Engineer: The target is a fibronectin type III domain-containing protein from Pseudarthrobacter sp. NBSH8.

Target sequence: MRVCQGPRGAVVKVQGKSLLASWTAPASDGGFPVTDYLIGTSTDGVNWRTFGDGVSTAPNTKITGLLGKTEYLVRIAAVSEPGTGAWLTTTATTK

Starting antibody Fv: VH: QVQLVQSGAEVKKPGSSVKVSCKASGGTFSKYSISWVRQAPGQGLEWMGGIIILLDITNYAQKFQGRVTITADESTSTAYMELSSLRSEDTAVYYCARTSNPSLLSYLDVWGQGTTVTVSS VL: QSVLTQPPSVSEAPRQRVTISCSGSSSNIGLFSVNWYQQLPGKAPKLLIYYNDERPSGVSDRFSGSKSGTSASLAISGLQSEDEADYYCAAYDLSLKARVFGGGTQLTVL

Structure prediction before any mutation:
């Protein structure tokens, strides 16, 4: 069973201590529909926090619960029945 | 203004350990990340590792994994770097440097004066 | 070998302009901002440029930075003898999970 390819073209807009992330769905879902996206954040690239805002196929989310004036890595993966696909990683700094 | 003041020069024998301190003044120490960067004589800068004080997260460059320990004491606003199993190649100036936020991803804006460690028999 | 590649030395006449290149990869400069450090002889490094092209308070506008793709450049205009120093580029690297530096560039003003 094949997992999805990574999402594409992530744009992160800073909104105070929140990050408004949007992306383009993967080019291939590996034969199974995307059912969710997983979002993770990190301040070191090693320790990742999974951001939970519920199950959604929307290619955007508002990431909350972040520290202000702090640089974060943001990573996004599509989820389908076979599992979690490849991560797309970008960076942003909160206010 | 924020300052980082490091402990004095050390002369060490091979196989021993060294612990360098870095005392911060100004700003809010708990919101900093402190990195340690070394420079061998005539050589460039080399990142050793860092600590995100607010989150109590430490990360080390792979080269130093297992030999370096970085800690911080919030009550004294002091970070520490301990390097064990010293070799002559560890002869260098050791700098602490901060990022003003709790992330290791950001640039290093304030540097300590450096601590010379000489490893010789 | 440094993760970020810089020329070992550059030189130029007083009052002229010099550029110092910094070449990296998609895991560092391609993803993260570049910062530059000046190290005068016998001194600690000092932040010169951050976020690719921003200057801290107190840094002359003779210094400028730029980034394109996986490469960066530091430009110094109106060269003065006081600019003789070593210059380092730096960025975070996601693959190494570490901050990485260029090998340094020694600037001589002739």
């Amino acid at each position: 069973m094949r997992v999805c390819q990574g999402p594409r073209g992530a744009v992160v807009k800073v909104q105070g201590k929140s990050l408004l992330a949007s992306w383009t769905a993967p080019a291939s879902d590996g034969g199974f529909p995307v059912t969710d996206y997983l979002i993770g954040t990190s301040t070191d690239g090693v320790n990742w926090r999974t951001f939970g805002d519920g199950v959604s196929t929307a290619p955007n989310t508002k990431i909350t619960g972040l520290l202000g004036k702090t640089e974060y890595l943001v990573r996004i993966a599509a989820v389908s029945e076979p599992g979690t696909g490849a991560w797309l990683t970008t960076t942003a700094t909160t206010k | 203004q924020v300052q980082l003041v490091q402990s004095g020069a050390e002369v060490k024998k091979p196989g021993s350990s060294v612990k360098v301190s870095c005392k911060a003044s100004g700003g809010t120490f708990s919101k900093y990340s402190i990195s340690w960067v070394r420079q061998a004589p005539g050589q460039g800068l080399e990142w050793m590792g860092g600590i995100i004080i607010l989150l109590d997260i430490t990360n080390y460059a792979q080269k130093f994994q297992g030999r370096v320990t970085i800690t911080a004491d919030e009550s004294t606003s002091t970070a520490y770097m301990e390097l064990s199993s010293l070799r002559s190649e560890d002869t260098a100036v050791y700098y602490c440097a901060r990022t003003s936020n709790p992330s290791l991803l950001s640039y290093l804006d304030v540097w300590g004066q450096g601590t010379t460690v000489t490893v010789s028999s | 070998q440094s993760v970020l590649t810089q020329p070992p030395s550059v030189s130029e006449a007083p009052r002229q302009r010099v550029t110092i290149s910094c070449s990296g990869s998609s895991s560092n400069i391609g993803l993260f901002s570049v910062n530059w450090y000046q190290q005068l002889p016998g001194k600690a490094p000092k932040l010169l440029i951050y976020y690719n092209d921003e200057r801290p308070s107190g840094v002359s506008d003779r210094f400028s930075g730029s980034k394109s793709g996986t490469s960066a450049s530091l430009a110094i205009s109106g060269l003065q003898s006081e600019d003789e120093a070593d210059y380092y580029c730096a960025a975070y690297d996601l693959s190494l999970k570490a901050r990485v530096f260029g090998g340094g560039t020694q600037l001589t003003v002739l």

Analyst: Every structure and change in binding discussed here is computed, not measured.

Engineer: With each chain numbered sequentially, H: and L: marking the heavy and light chains and target residues unprefixed, how does serine in place of H:Asn101 affect the thermodynamic favourability of binding?

Analyst: The asparagine rests against Thr70. Predicted favourability goes up, so this variant becomes the reference, the best design so far and the base for further mutations. Serine only grazes Lys69, Thr70 and Glu71, but H:Ser106 now packs against Glu71 and L:Tyr51 hydrogen-bonds to it, while H:Asn59 loses its hold on Asp44. A smaller residue may let the loop settle around Glu71.

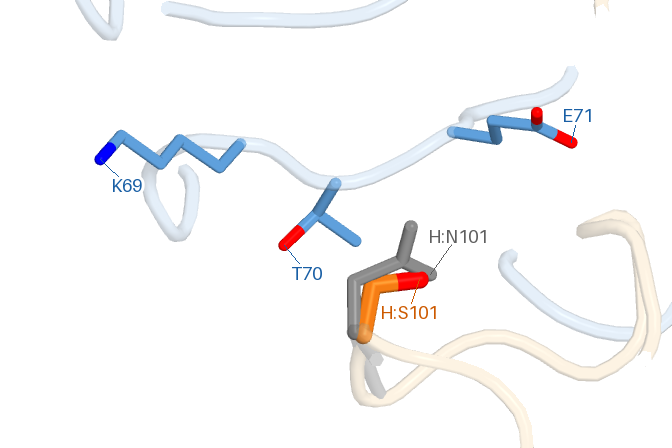
Serine in place of H:Asn101 near Lys69, Thr70 and Glu71, with the old side chain gray, the new one orange and target residues blue. Each close-up shows one of several predicted models, with close polar atoms joined by dashes; the description keeps to bonds found in a majority of the models.

Engineer: How does a variant with isoleucine in place of H:Leu104 and histidine in place of H:Leu105 stack up against the reference?

Analyst: H:Leu104 touches Asp44 and shares a backbone-to-backbone hydrogen bond with Thr43; H:Leu105 nestles among Thr43, Asp44, Glu71, Tyr72 and Leu73. The variant is predicted to fall far behind. No reliable pose emerges, so contacts cannot explain the loss.

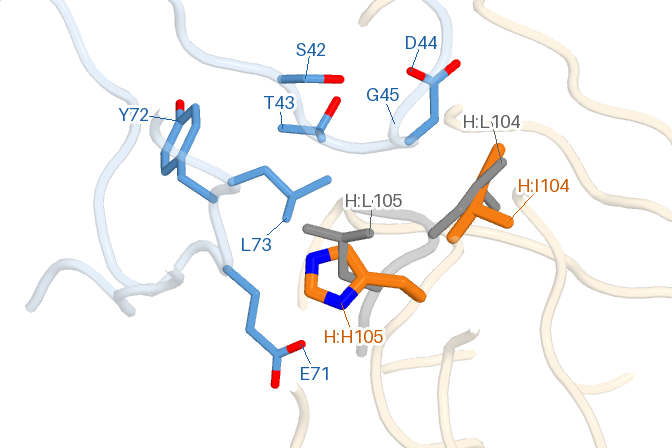
H:Ile104 and H:His105 overlaid on the reference pose, near Thr43, Asp44 and Leu73.

Engineer: What do aspartate in place of H:Ser103 and phenylalanine in place of L:Leu31 do to affinity?

Analyst: The serine, in CDR-H3, hydrogen-bonds to the backbones of Thr43 and Glu71, and the leucine, in CDR-L1, lies against Thr90 and Thr91. Predicted affinity drops sharply. The new contacts are uncertain, though aspartate could be repelled by Glu71.

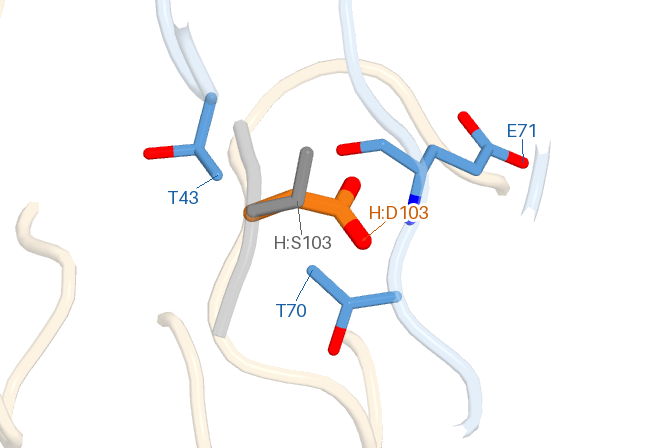
H:Asp103 overlaid on the reference pose, near Thr43, Thr70 and Glu71.

Engineer: Suppose we put tyrosine in place of H:Leu105 and arginine in place of L:Leu31. What happens to binding?

Analyst: Both leucines cover target strands, the first at Glu71 through Leu73, the second at Thr90 and Thr91. Binding is expected to weaken greatly. The variant cannot be placed with confidence; either larger, more polar side chain might disrupt the packing.

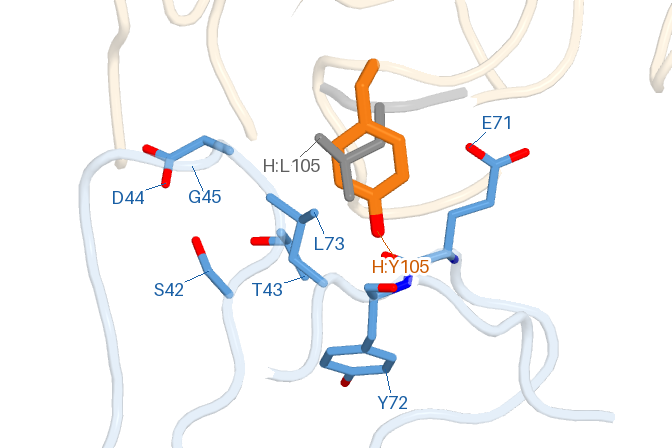
H:Tyr105 overlaid on the reference pose, near Thr43, Glu71 and Leu73.

Engineer: How would serine in place of H:Leu54 and asparagine in place of H:Ser103 change engagement with the target?

Analyst: H:Leu54, in CDR-H2, meets Leu67, while H:Ser103 bridges Thr43 and Glu71. Modelled engagement is much weaker, with no dependable geometry. Lost hydrophobic contact or an amide too long for the bridge could be responsible.

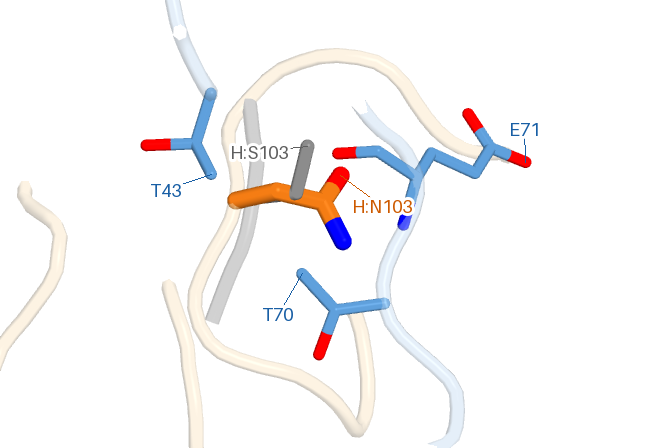
H:Asn103 overlaid on the reference pose, near Thr43, Thr70 and Glu71.

Engineer: How is the favourability of binding affected by glutamine in place of H:Ser106 and valine in place of L:Leu31?

Analyst: H:Ser106 sits against Glu71 and hydrogen-bonds to it through its own backbone; L:Leu31 contacts Thr90 and Thr91. Computed favourability goes down steeply. The pose is unresolved, so crowding by glutamine and valine's shorter reach are only possibilities.

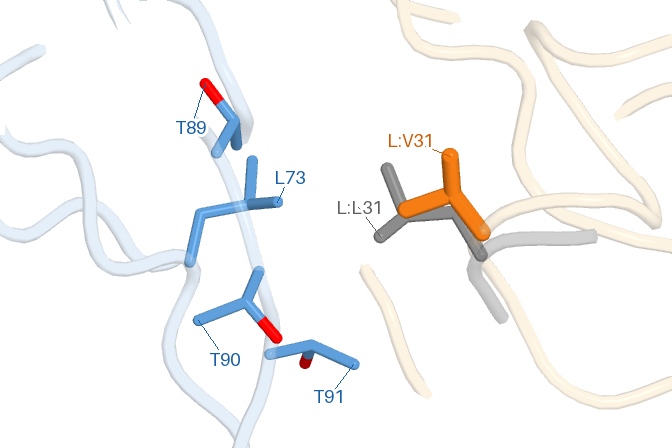
L:Val31 with Leu73, Thr89, Thr90 and Thr91.

Engineer: Where does a variant with lysine in place of H:Ser103 and asparagine in place of L:Leu31 stand against the reference?

Analyst: The serine fits against Thr43 and Glu71, the leucine against Thr90 and Thr91. Predicted binding is far behind. There is no trustworthy structure, but lysine may be too long for the serine's niche, and asparagine offers less nonpolar surface than leucine.

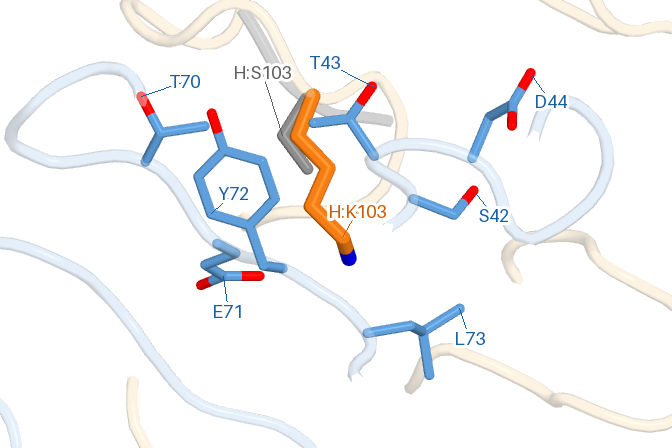
H:Lys103 overlaid on the reference pose, near Thr43, Asp44 and Glu71.

Engineer: What does serine in place of H:Pro102 do to affinity?

Analyst: This CDR-H3 proline presses against Leu67 and Thr70. The mutation lowers predicted affinity a great deal. Serine hardly reaches either residue, suggesting that the ring supplies important nonpolar contact and perhaps also holds the loop in shape.

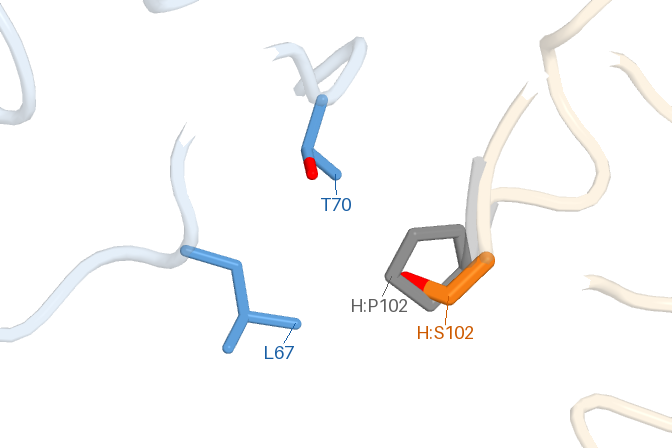
H:Ser102 with Leu67 and Thr70.

Engineer: Suppose tyrosine goes in place of L:Leu94. What happens to binding?

Analyst: That CDR-L3 leucine touches Leu73 and Thr89. The prediction is little change, so the reference keeps leucine. Tyrosine retains those partners and adds Trp48, while H:Asn59 regains its hydrogen bond to Asp44 and L:Lys97 meets Gly45. There seems to be room for a ring, but the added contacts bring no clear benefit.

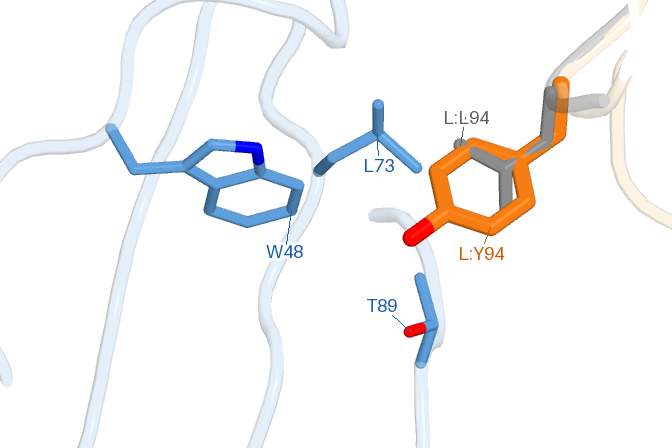
L:Tyr94 with Trp48, Leu73 and Thr89.

Engineer: How would glutamate in place of H:Asn59 change engagement?

Analyst: In the reference, this CDR-H2 asparagine just brushes Asp44 and Val46. Predicted engagement weakens. Glutamate packs against both and hydrogen-bonds to Asn47, but brings its negative charge close to Asp44. Repulsion probably outweighs the new contacts.

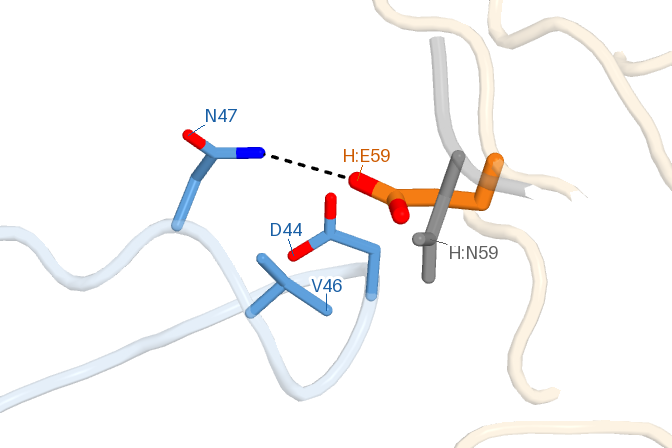
H:Glu59 with Asp44, Val46 and Asn47.

Engineer: How does favourability respond to glutamine in place of H:Ile57 and tyrosine in place of H:Ser103?

Analyst: H:Ile57 leans on Asn47, and H:Ser103 bonds to the target backbone at Thr43 and Glu71. Computed favourability falls a long way. No convincing pose is available; an aromatic ring may overfill the serine's space, although glutamine could also contribute.

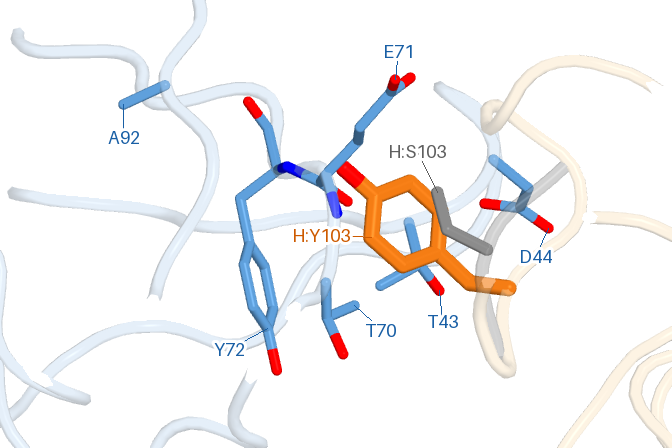
H:Tyr103 overlaid on the reference pose, near Thr43, Glu71 and Tyr72.

Engineer: How does a variant with alanine in place of H:Ile52 and tyrosine in place of H:Pro102 compare with the reference?

Analyst: The isoleucine contacts Thr43, and the proline Leu67 and Thr70. The variant comes out behind on predicted binding. Alanine makes no lasting contact, and tyrosine keeps only Leu67. H:Leu55 moves against Thr43 and Leu67, and L:Lys97 against Gly45, apparently without making up for the lost packing.

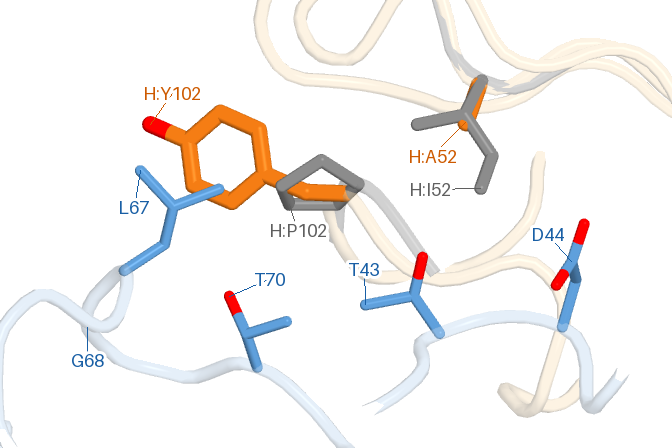
H:Ala52 and H:Tyr102 with Thr43, Leu67 and Thr70.

Engineer: What do isoleucine in place of H:Leu54 and arginine in place of L:Tyr51 do to affinity?

Analyst: The leucine lies against Leu67, and the tyrosine, in CDR-L2, hydrogen-bonds to Glu71. Together the mutations raise predicted affinity, and both enter the reference. Isoleucine only skims Leu67 and arginine has no stable partner, so the contacts do not explain the gain. Longer-range attraction between arginine and Glu71 is conceivable, but neither mutation can be credited alone.

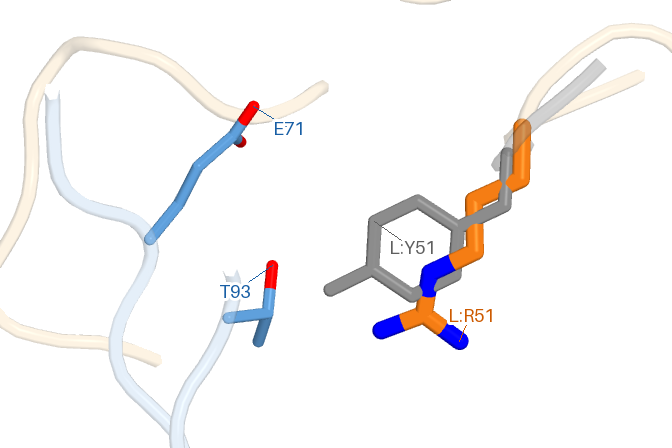
L:Arg51 with Glu71 and Thr93.

Engineer: Suppose we introduce valine in place of H:Asn59 and glycine in place of L:Lys97. How does binding respond?

Analyst: The asparagine now rests on Val46, and the lysine on Gly45 and Val46. Binding is expected to improve, and the reference takes both mutations. Valine packs against Asp44, glycine lightly touches Asp44 and Val46, and L:Leu94 loses Leu73. A compact, uncharged residue beside Asp44 and less bulk nearby may suit this target loop, though the two effects cannot be separated.

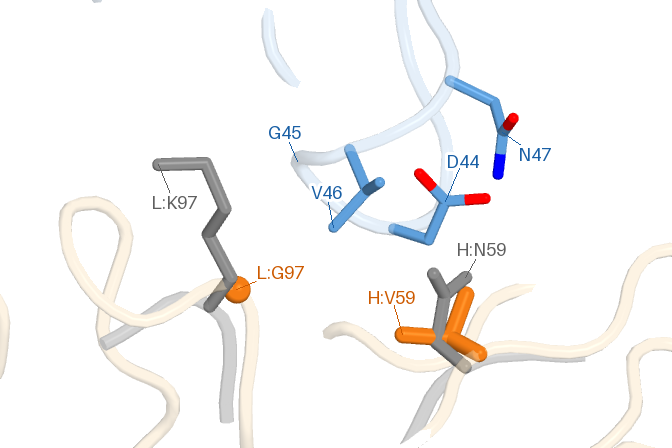
H:Val59 and L:Gly97 with Asp44, Gly45, Val46 and Asn47.

Engineer: How would alanine in place of H:Leu105 change engagement?

Analyst: The leucine spans from Thr43 and Asp44 in the loop to Glu71, Tyr72 and Leu73 in the strand. Modelled engagement weakens. Alanine keeps only faint contact with Thr43 and Leu73. H:Ile52 picks up Asp44, H:Ile54 meets Leu67, and the L:Leu31 backbone hydrogen-bonds to Thr91, but these seemingly cannot replace the leucine's packing.

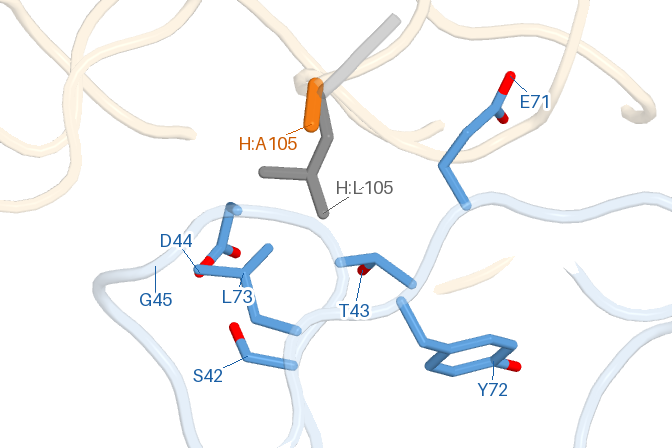
H:Ala105 with Thr43, Asp44, Glu71, Tyr72 and Leu73.

Engineer: What happens to thermodynamic favourability with glycine in place of H:Ser101 and histidine in place of H:Leu105?

Analyst: In the current reference, H:Ser101 hydrogen-bonds to Glu71, and H:Leu105 fills the space between Asp44 and Leu73. Predicted favourability goes down sharply. Glycine has no consistent contact. Histidine packs against Thr43, Glu71 and Leu73 and bonds to the backbones of the first two, while H:Ser103 loses its bond to Thr43. H:Ile52 gains Asp44 and L:Leu31 gains Leu73. Histidine may compete with H:Ser103, and glycine may loosen the loop.

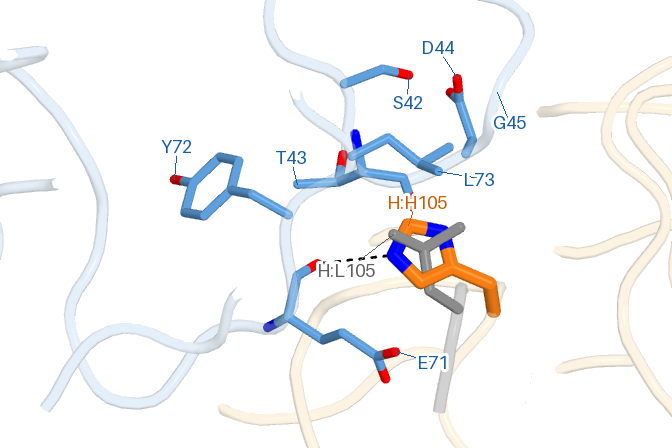
H:His105 with Thr43, Asp44, Glu71 and Leu73.

Engineer: How does a variant with lysine in place of H:Leu105 and proline in place of L:Phe32 stack up against the reference?

Analyst: Both original residues touch Leu73, with the leucine extending to Thr43 and Asp44 and the phenylalanine to Thr91. Predicted binding trails far behind. The pose is too uncertain to read, but both mutations could strip hydrophobic cover from Leu73, and proline might distort CDR-L1.

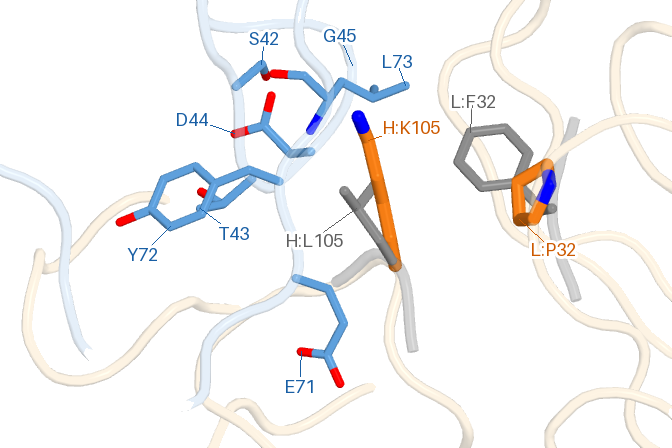
H:Lys105 and L:Pro32 overlaid on the reference pose, with Thr43, Asp44, Glu71 and Leu73.

Engineer: On this reference, what do isoleucine in place of H:Leu104 and histidine in place of H:Leu105 do to affinity?

Analyst: H:Leu104 still has its backbone bond to Thr43 and its contact with Asp44, and H:Leu105 still spans loop and strand. Predicted affinity is again much lower. Isoleucine preserves the contacts at its position. Histidine bonds to the backbones of Thr43 and Glu71 but gives up Asp44 and Tyr72, and H:Ser103 again loses its Thr43 bond, although H:Ile52 gains Asp44 and H:Ile54 gains Leu67. The recurring pattern points to histidine without isolating it.

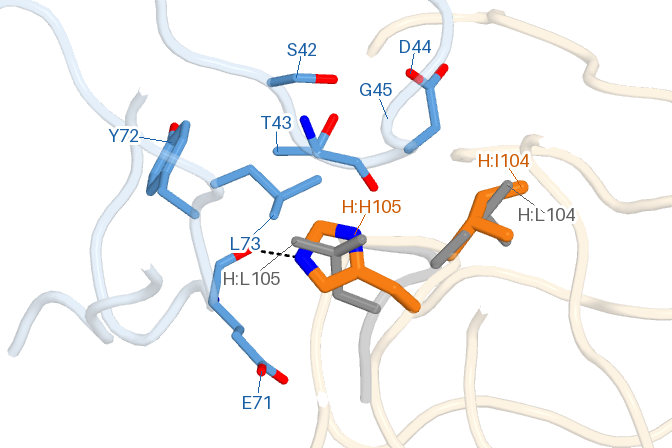
H:Ile104 and H:His105 with Thr43, Asp44, Glu71, Tyr72 and Leu73.

Engineer: Which design is best overall?

Analyst: The one carrying H:Ile54, H:Val59, H:Ser101, L:Arg51 and L:Gly97. It is predicted to bind far better than the start, with a confidently modelled interface.

Its sequence is: VH: QVQLVQSGAEVKKPGSSVKVSCKASGGTFSKYSISWVRQAPGQGLEWMGGIIIILDITVYAQKFQGRVTITADESTSTAYMELSSLRSEDTAVYYCARTSSPSLLSYLDVWGQGTTVTVSS VL: QSVLTQPPSVSEAPRQRVTISCSGSSSNIGLFSVNWYQQLPGKAPKLLIYRNDERPSGVSDRFSGSKSGTSASLAISGLQSEDEADYYCAAYDLSLGARVFGGGTQLTVL

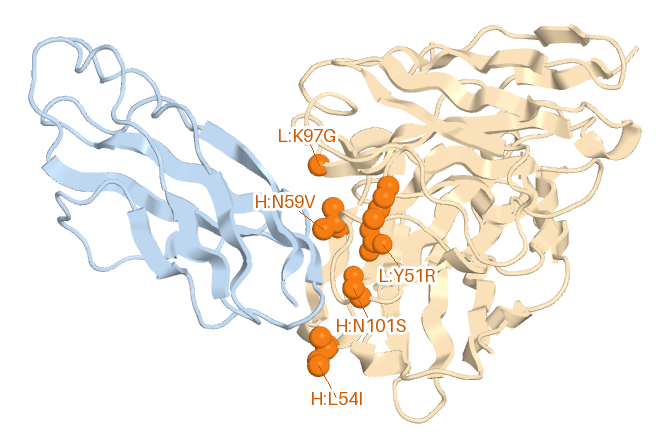
The final complex, with the target pale blue, the binder pale orange and side chains that differ from the start as orange spheres.

Engineer: What does this target want from a binder?

Analyst: The predictions favour a CDR-H3 that joins the loop at Thr43 and Asp44 to the strand from Glu71 to Leu73. That means proline at H:102 against Leu67 and Thr70, a small hydroxyl at H:103 for the target backbone, a backbone bond from H:104 to Thr43, and leucine's nonpolar bulk at H:105. Serines at H:101 and H:106 hydrogen-bond to Glu71. Single mutations support the choices at H:101, H:102 and H:105; the others rest on contacts and paired mutations.

Around this core, the favoured design sets hydrophobic CDR-H2 residues against Thr43, Asp44, Asn47 and Leu67. L:Leu31 and L:Phe32 cover Leu73 and Thr89 through Thr91, L:Tyr92 bonds to the Asp44 backbone, and L:94 accepts leucine or tyrosine.

The predictions argue against negative charge at H:59, replacing H:Pro102 and shrinking H:Leu105. Paired mutations also warn against larger residues at H:103 and polar or charged ones at H:105, even when they offer new hydrogen bonds.